# Designing a minibinder against a bacterial gamma carbonic anhydrase family protein

The target is a gamma carbonic anhydrase family protein from Bacteria, and the binder is a 73-residue minibinder.

Target sequence: MKIDVVFHPEKIDPSAFIAPGAIIIGDVTVGPESSIWFGTVIRGDIAPVIVGRGSNIQDGAVVHVDIDQPTVIGDGVTIGHGAIVHGCTIGDNVLIGIRAVVLSRAVIGENCIIGAGAVIPEGTVIPPNSVVLGVPGRVVKEVTPEVRERIRSYAEHYREYARIYRGNGK

Starting binder sequence: GESEVLTFEDENGREVFVFVDDENETLQLYIYDGDNYFDDGETVYVENVPEVEDMSADEIIEFAKEAVKEANQ

Predicted starting complex, target first:
Amino acid sequence: MKIDVVFHPEKIDPSAFIAPGAIIIGDVTVGPESSIWFGTVIRGDIAPVIVGRGSNIQDGAVVHVDIDQPTVIGDGVTIGHGAIVHGCTIGDNVLIGIRAVVLSRAVIGENCIIGAGAVIPEGTVIPPNSVVLGVPGRVVKEVTPEVRERIRSYAEHYREYARIYRGNGK
Amino acid sequence: GESEVLTFEDENGREVFVFVDDENETLQLYIYDGDNYFDDGETVYVENVPEVEDMSADEIIEFAKEAVKEANQ
Repeated sequence: MKIDVVFHPEKIDPSAFIAPGAIIIGDVTVGPESSIWFGTVIRGDIAPVIVGRGSNIQDGAVVHVDIDQPTVIGDGVTIGHGAIVHGCTIGDNVLIGIRAVVLSRAVIGENCIIGAGAVIPEGTVIPPNSVVLGVPGRVVKEVTPEVRERIRSYAEHYREYARIYRGNGK
Repeated sequence: GESEVLTFEDENGREVFVFVDDENETLQLYIYDGDNYFDDGETVYVENVPEVEDMSADEIIEFAKEAVKEANQ
């Protein structure tokens, strides 16, 4: 098994914000306008991590992979403080609540909300436009157009925060 | 079906989601004020609900409503 244990700065889009104290190791790609916040650990050592455009991974989150299971995070995704995303696929415009856990081989469809503290078991497939709560996570309702817009807005707010932090250093 | 999640609105207008655990005879109540699931939520764990698997949805909801009311006091 090949293990990638170094940081690859060329895989991080120049427009992305990487907060001081964030740790990024291995085969990790971060798309434009995305932000990685304080104390976050992203480790793509035994499989890749791909973070799309305009996504934010908030303070203290952990992103890891599994054997033969990359972690793929789509566009406009918010990963809340202290959340754990491990070897799974997360669609576009998804909101992962504070301290939520998404386990290996789970697939989260686009425009979903995973509620704070929820645990998505291994291999679980969540359809698009779902609100998922609890331990274990269960779909409790659909995401409405109004809520979908709020998910998009969360990501946009973090793009502005990232711009402020990045620019405030000069 | 058996995996369905029951819902109701509590006395304060909060949305309550009722997760039934037949095997342990408990309810887990996830309570949210509005559609903000990102950083909000309260959990009430209701133990000793004998024969919950035989209760109707209405009976479960009434049991849960009383539990939420007590938790609010």

Every structure and every statement about binding below comes from computation, not from an experiment.

## Strand residues 17, 19 and 32, and the N-terminal end

The first candidate carried F17I/Y32L, tested against the starting design as the incumbent. It was predicted to bind much more weakly, and the incumbent stayed. In the incumbent, the binder's F17, on its second strand, packed against the target's L133, V140 and K141, while Y32, on the third strand, packed against L133. The model of the double mutant was too uncertain to show what replaced those contacts. Both mutations swapped an aromatic ring for a smaller aliphatic side chain, so lost coverage of L133 is a plausible reason, though the pair can't be split.

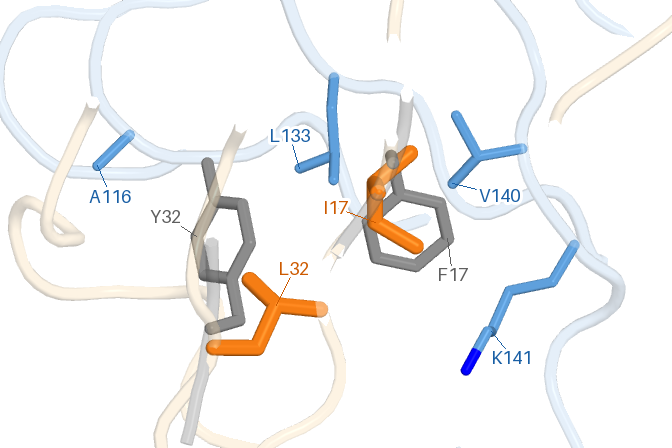
Close-up of F17I/Y32L with the target's A116, L133, V140 and K141; the old side chains are gray, the new ones orange and the target's residues blue. Dashes in these pictures mark polar contacts in a single prediction; the text counts only contacts that most of the models share.

The next candidate, S3G, was predicted to bind about as tightly as the incumbent, which was kept. S3 sits in a loop near the binder's N-terminus, where it made only slight contact with the target's R138. G3 made the same slight contact. The serine side chain was probably contributing little here, so removing it cost little.

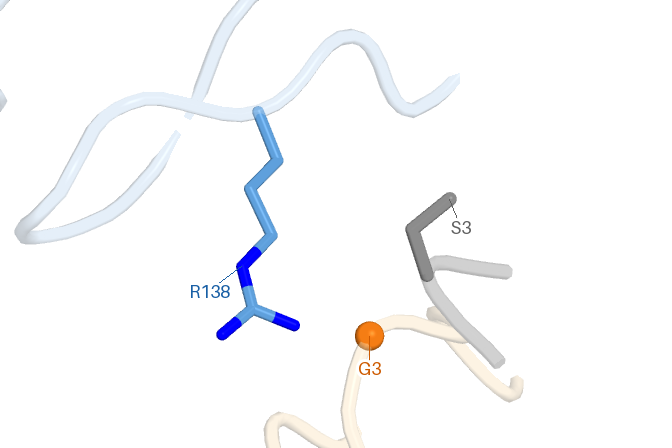
Close-up of S3G beside the target's R138.

F17L/D35W/F38W came next, and the prediction was much weaker binding, so the incumbent stayed in place. Three roles changed at once. F17 had its strand packing on L133, V140 and K141. D35, in the loop after the third strand, formed a salt bridge with the target's R150. F38, in the same loop, packed on G80, L95, I96, G97, I98 and Y154 and shared a backbone-to-backbone hydrogen bond with I98. No trustworthy pose came out for the mutant. Tryptophan is uncharged and cannot replace aspartate's salt bridge, which may be part of the loss, but the three mutations can't be weighed separately.

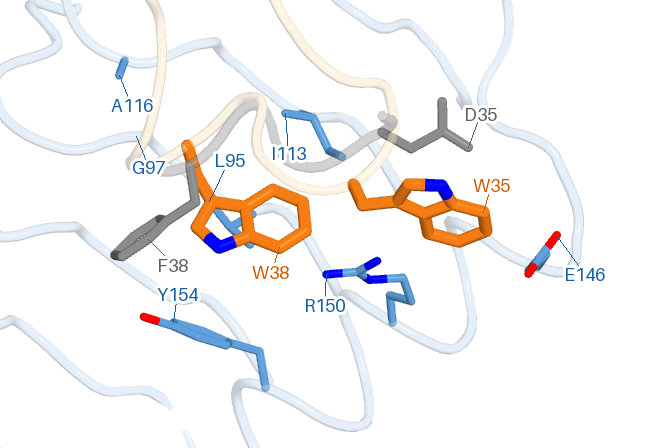
Close-up of F38W and D35W with the target's L95, G97, I113, A116, E146, R150 and Y154.

With F17I/F19V, the candidate was predicted to bind more weakly than the incumbent and was dropped. F19 is the neighbor of F17 on the same face of the second strand, and it packed on the target's L133, G134, R138 and V140. The new contacts could not be read with any confidence. Isoleucine and valine are both apolar, so polarity is not the issue; the likelier problem is that they are smaller than phenylalanine and cover less surface. Which of the two mutations mattered more is unknown.

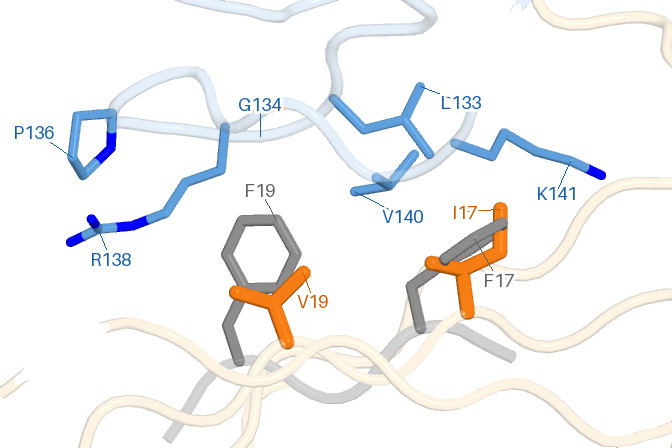
Close-up of F19V and F17I with the target's L133, G134, P136, R138, V140 and K141.

## The Y37–F38 loop and the second strand

Y37I was a single mutation, and it was predicted to bind much more weakly; the incumbent held. Y37 sits in the loop beside F38. It packed on the target's I113, V131 and L133, and its backbone shared a hydrogen bond with the backbone of A116. The mutant's pose was not reliable enough to say which of these survived. Because this mutation stood alone, the predicted loss belongs to position 37. Isoleucine is apolar but lacks the aromatic ring and the hydroxyl, which suggests that simple greasiness is not enough here.

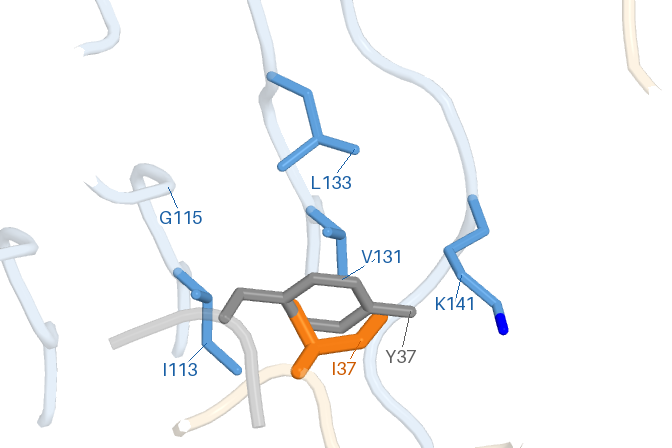
Close-up of Y37I with the target's I113, G115, V131, L133 and K141.

F19E, also on its own, was modelled as binding much more weakly, and the incumbent was retained. The phenylalanine had packed on L133, G134, R138 and V140, a mostly apolar patch with one arginine in it. No dependable pose was available for the glutamate. A negative charge could in principle pair with R138, but any such benefit evidently did not make up for the change. The probable reason is the cost of placing a charge against L133 and V140.

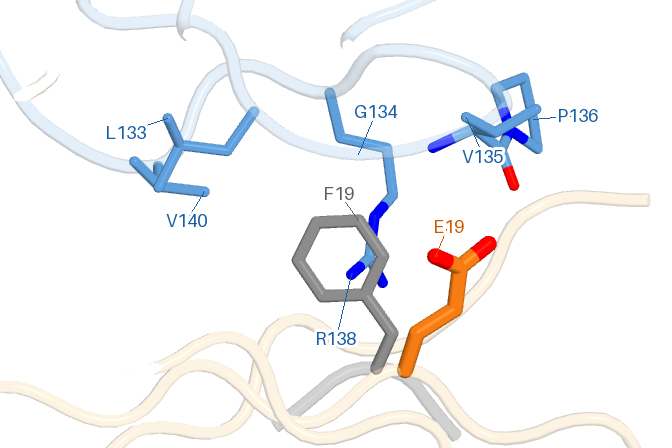
Close-up of F19E with the target's L133, G134, V135, P136, R138 and V140.

F17W kept an aromatic ring at position 17, yet the candidate was predicted to bind more weakly, and the incumbent carried on. This time the pose was readable. W17 still packed on the target's L133 and V140 but no longer on K141, while the binder's Y37 picked up packing on K141. The contacts therefore shifted more than they vanished, and they only partly explain the result. Tryptophan's larger size may simply suit this spot less well than phenylalanine.

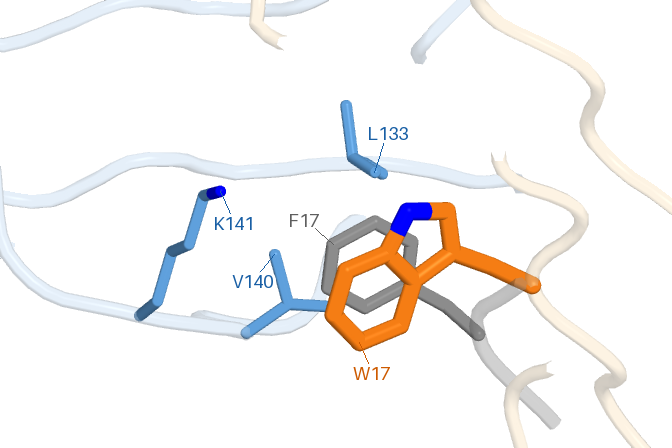
Close-up of F17W with the target's L133, V140 and K141.

F38Y was predicted to bind about as tightly as the incumbent, which was not replaced. The tyrosine kept its packing on the target's G80, L95, I98 and Y154 and its backbone hydrogen bond with I98. It gave up packing on I96 and G97, and gained packing on Q58 plus hydrogen bonds to Q58 and H81. The added polar contacts may roughly have paid for the lost apolar ones.

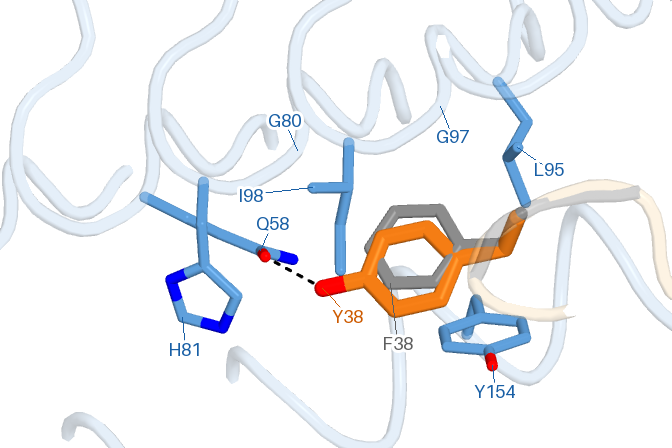
Close-up of F38Y with the target's Q58, G80, H81, L95, G97, I98 and Y154.

The candidate F17W/F19M/Y30M was predicted to bind much more weakly, so the incumbent stayed. Y30, on the third strand, had packed on the target's G134, with its side chain hydrogen-bonded to the backbone of V135. F17 and F19 had their usual packing around L133 and V140. The mutant's contacts could not be trusted. Methionine cannot replace tyrosine's hydroxyl, so the bond to V135 was probably lost. F17W alone had given a smaller predicted drop, which hints that F19M, Y30M or both added to the damage.

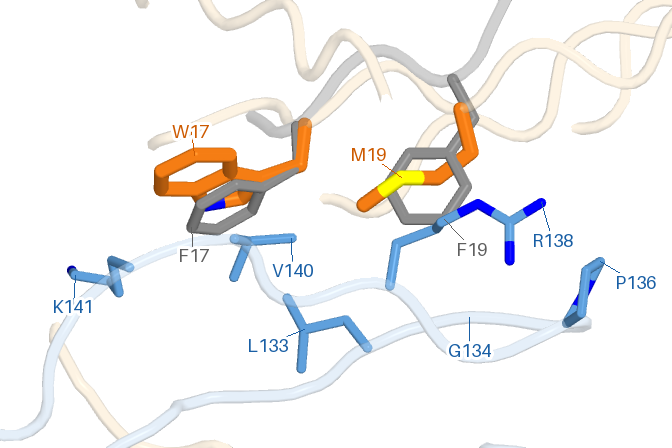
Close-up of F19M and F17W with the target's L133, G134, P136, R138, V140 and K141.

## The first strand and loop positions 35 to 39

V5I/N36D/D39S was predicted to bind more tightly, and it became the new incumbent. V5, on the first strand, packed on the target's R138 and V140, and I5 did the same. In the loop, N36 had lightly touched Y154; D36 lightly touched L95, I113 and Y154. D39 had packed on I98, whereas S39 made only slight contact with I98 and A116. Isoleucine is a little larger than valine and may fill its spot better, but the contacts changed so modestly that they don't really explain the gain, and no single mutation can claim it.

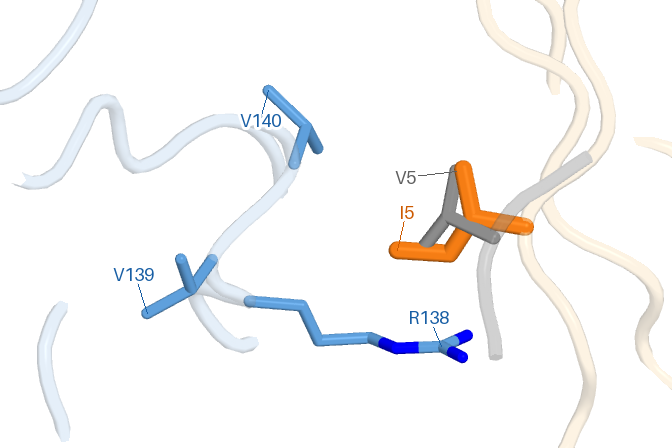
Close-up of V5I with the target's R138, V139 and V140.

Working from that new incumbent, I5L/F17L/D36L was predicted to bind much more weakly and was discarded. I5 lost its place against R138 and V140, F17 its place against L133, V140 and K141, and D36 its light contacts with L95, I113 and Y154. What the three leucines did instead could not be read from the model. At position 17, leucine again meant a smaller, non-aromatic side chain, a likely contributor. The shares of I5L and D36L remain unknown.

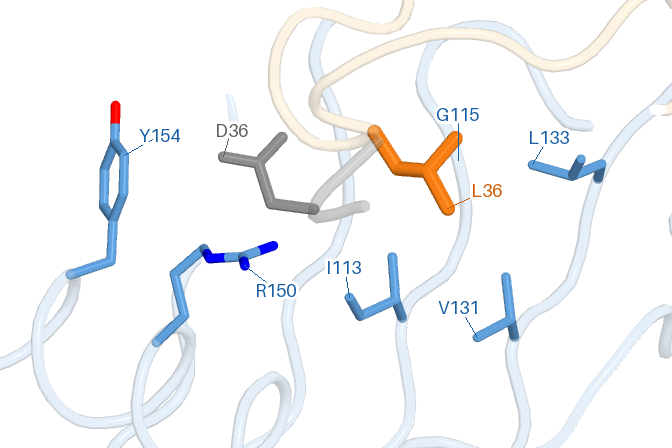
Close-up of D36L with the target's I113, G115, V131, L133, R150 and Y154.

D35F/F38S was predicted to bind more weakly, leaving the incumbent unchanged. The salt bridge between D35 and the target's R150 disappeared, and F35 only grazed V147 and R150. F38 had been packing on G80, L95, G97, I98 and Y154; S38 kept only L95, along with the backbone hydrogen bond to I98. Y37 gained packing on K141, apparently too little to compensate. Serine is small and polar, so it would be expected to fill an apolar pocket poorly, but the lost salt bridge may have counted too.

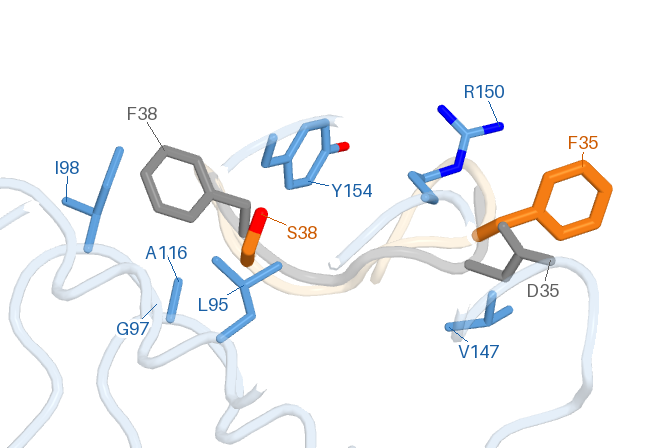
Close-up of F38S and D35F with the target's L95, G97, I98, A116, V147, R150 and Y154.

## The far end of the loop, the strands again, and position 4

D40L/G41P was predicted to bind more tightly and took over as the incumbent. Neither D40 nor G41 had made any lasting contact with the target. Afterwards, L40 packed on I98, R99 and A116, and P41 packed on A116. The likely reason is new apolar contact from two positions that had been idle, though the two mutations were not tested apart.

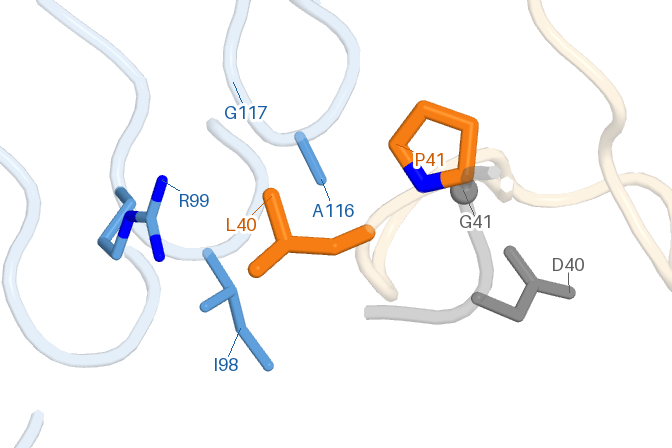
Close-up of D40L/G41P with the target's I98, R99, A116 and G117, the old binder laid onto the new pose.

E15P/Y32L/F38L, built on that design, was predicted to bind much more weakly, so the incumbent remained. E15, on the second strand, had formed a salt bridge with the target's K141. Y32 had packed on L133, with its side chain hydrogen-bonded to the backbone of A116. F38 had filled its pocket of G80, L95, G97, I98 and Y154. The mutant's pose was unreliable. None of the replacements can supply the lost charge, hydroxyl or aromatic ring, which probably explains much of the drop, but not how it divides among the three.

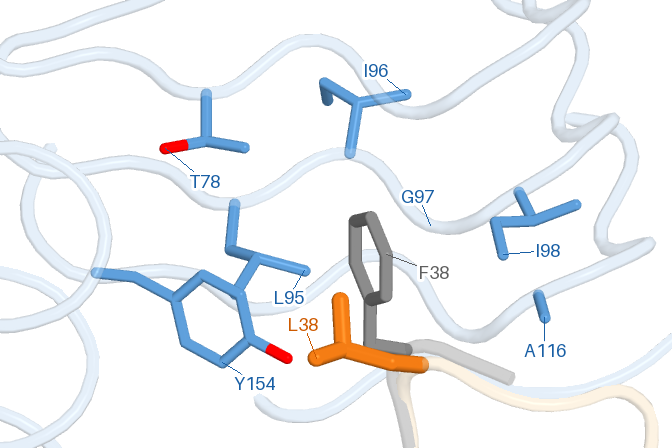
Close-up of F38L with the target's T78, L95, I96, G97, I98, A116 and Y154.

E4R was predicted to bind more tightly, and it replaced the incumbent. E4, in the N-terminal loop, had only brushed the target's R138, and R4 made no lasting contact at all. The contacts therefore do not explain this gain, and it would be unwise to read a specific interaction into it.

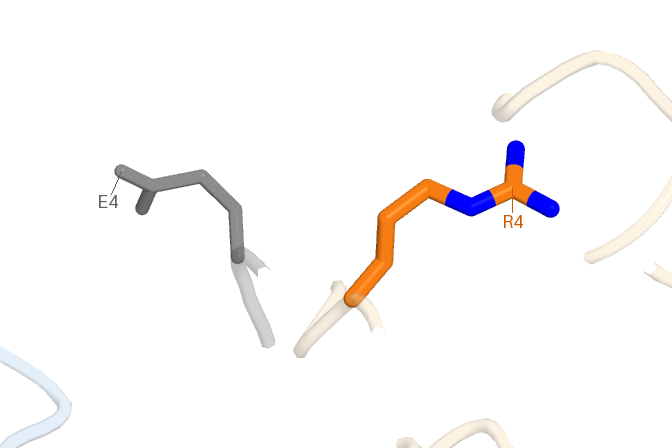
Close-up of E4R, with no target residue close enough to be drawn.

That candidate, carrying E4R/V5I/N36D/D39S/D40L/G41P, was the overall best, and it is predicted to bind far more tightly than the starting design.

Final binder sequence: GESRILTFEDENGREVFVFVDDENETLQLYIYDGDDYFSLPETVYVENVPEVEDMSADEIIEFAKEAVKEANQ

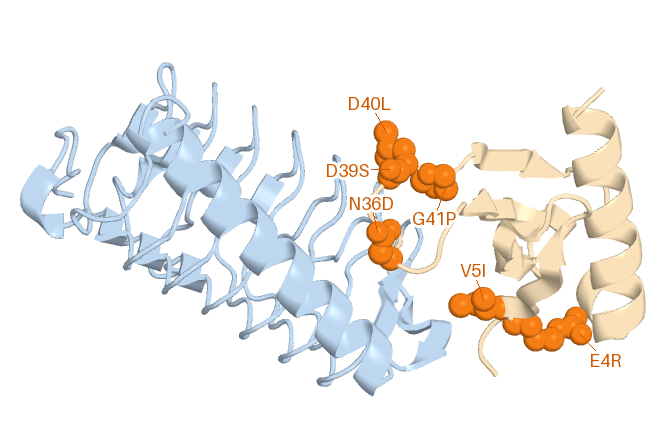
The whole final complex, with the target in pale blue, the binder in pale orange and the side chains that differ from the start as orange spheres.

## What this target wants from a binder

The predictions favor an aromatic surface on the binder's strands, set against the target's L133, G134, R138 and V140. Phenylalanine is the best choice seen at 17: tryptophan alone was predicted to be weaker, and isoleucine and leucine appeared only in losing combinations. At 19, phenylalanine should stay, and a negative charge should be avoided. Tyrosine looks worth keeping at 30 and 32, where its side chain both packs and reaches the target's backbone, though neither position was tested alone.

In the loop, Y37 has the clearest support, since isoleucine alone was predicted to cost a great deal. Position 38 wants an aromatic ring for the pocket around L95, I98 and Y154. Phenylalanine and tyrosine looked equivalent there, while tryptophan, serine and leucine all came in losing combinations.

Charge matters at the edges. The predictions favor keeping D35 opposite R150 and E15 opposite K141, although every mutation at these positions came with others. The final model also pairs E2 with R138, a contact no mutation tested.

Apolar side chains at 40 and 41, next to I98, R99 and A116, are favored as a pair. Isoleucine at 5 fits the R138 and V140 patch, but its own share of the gain is unknown. Arginine at 4 is favored for reasons the contacts don't reveal, and position 3 seems tolerant of losing its side chain.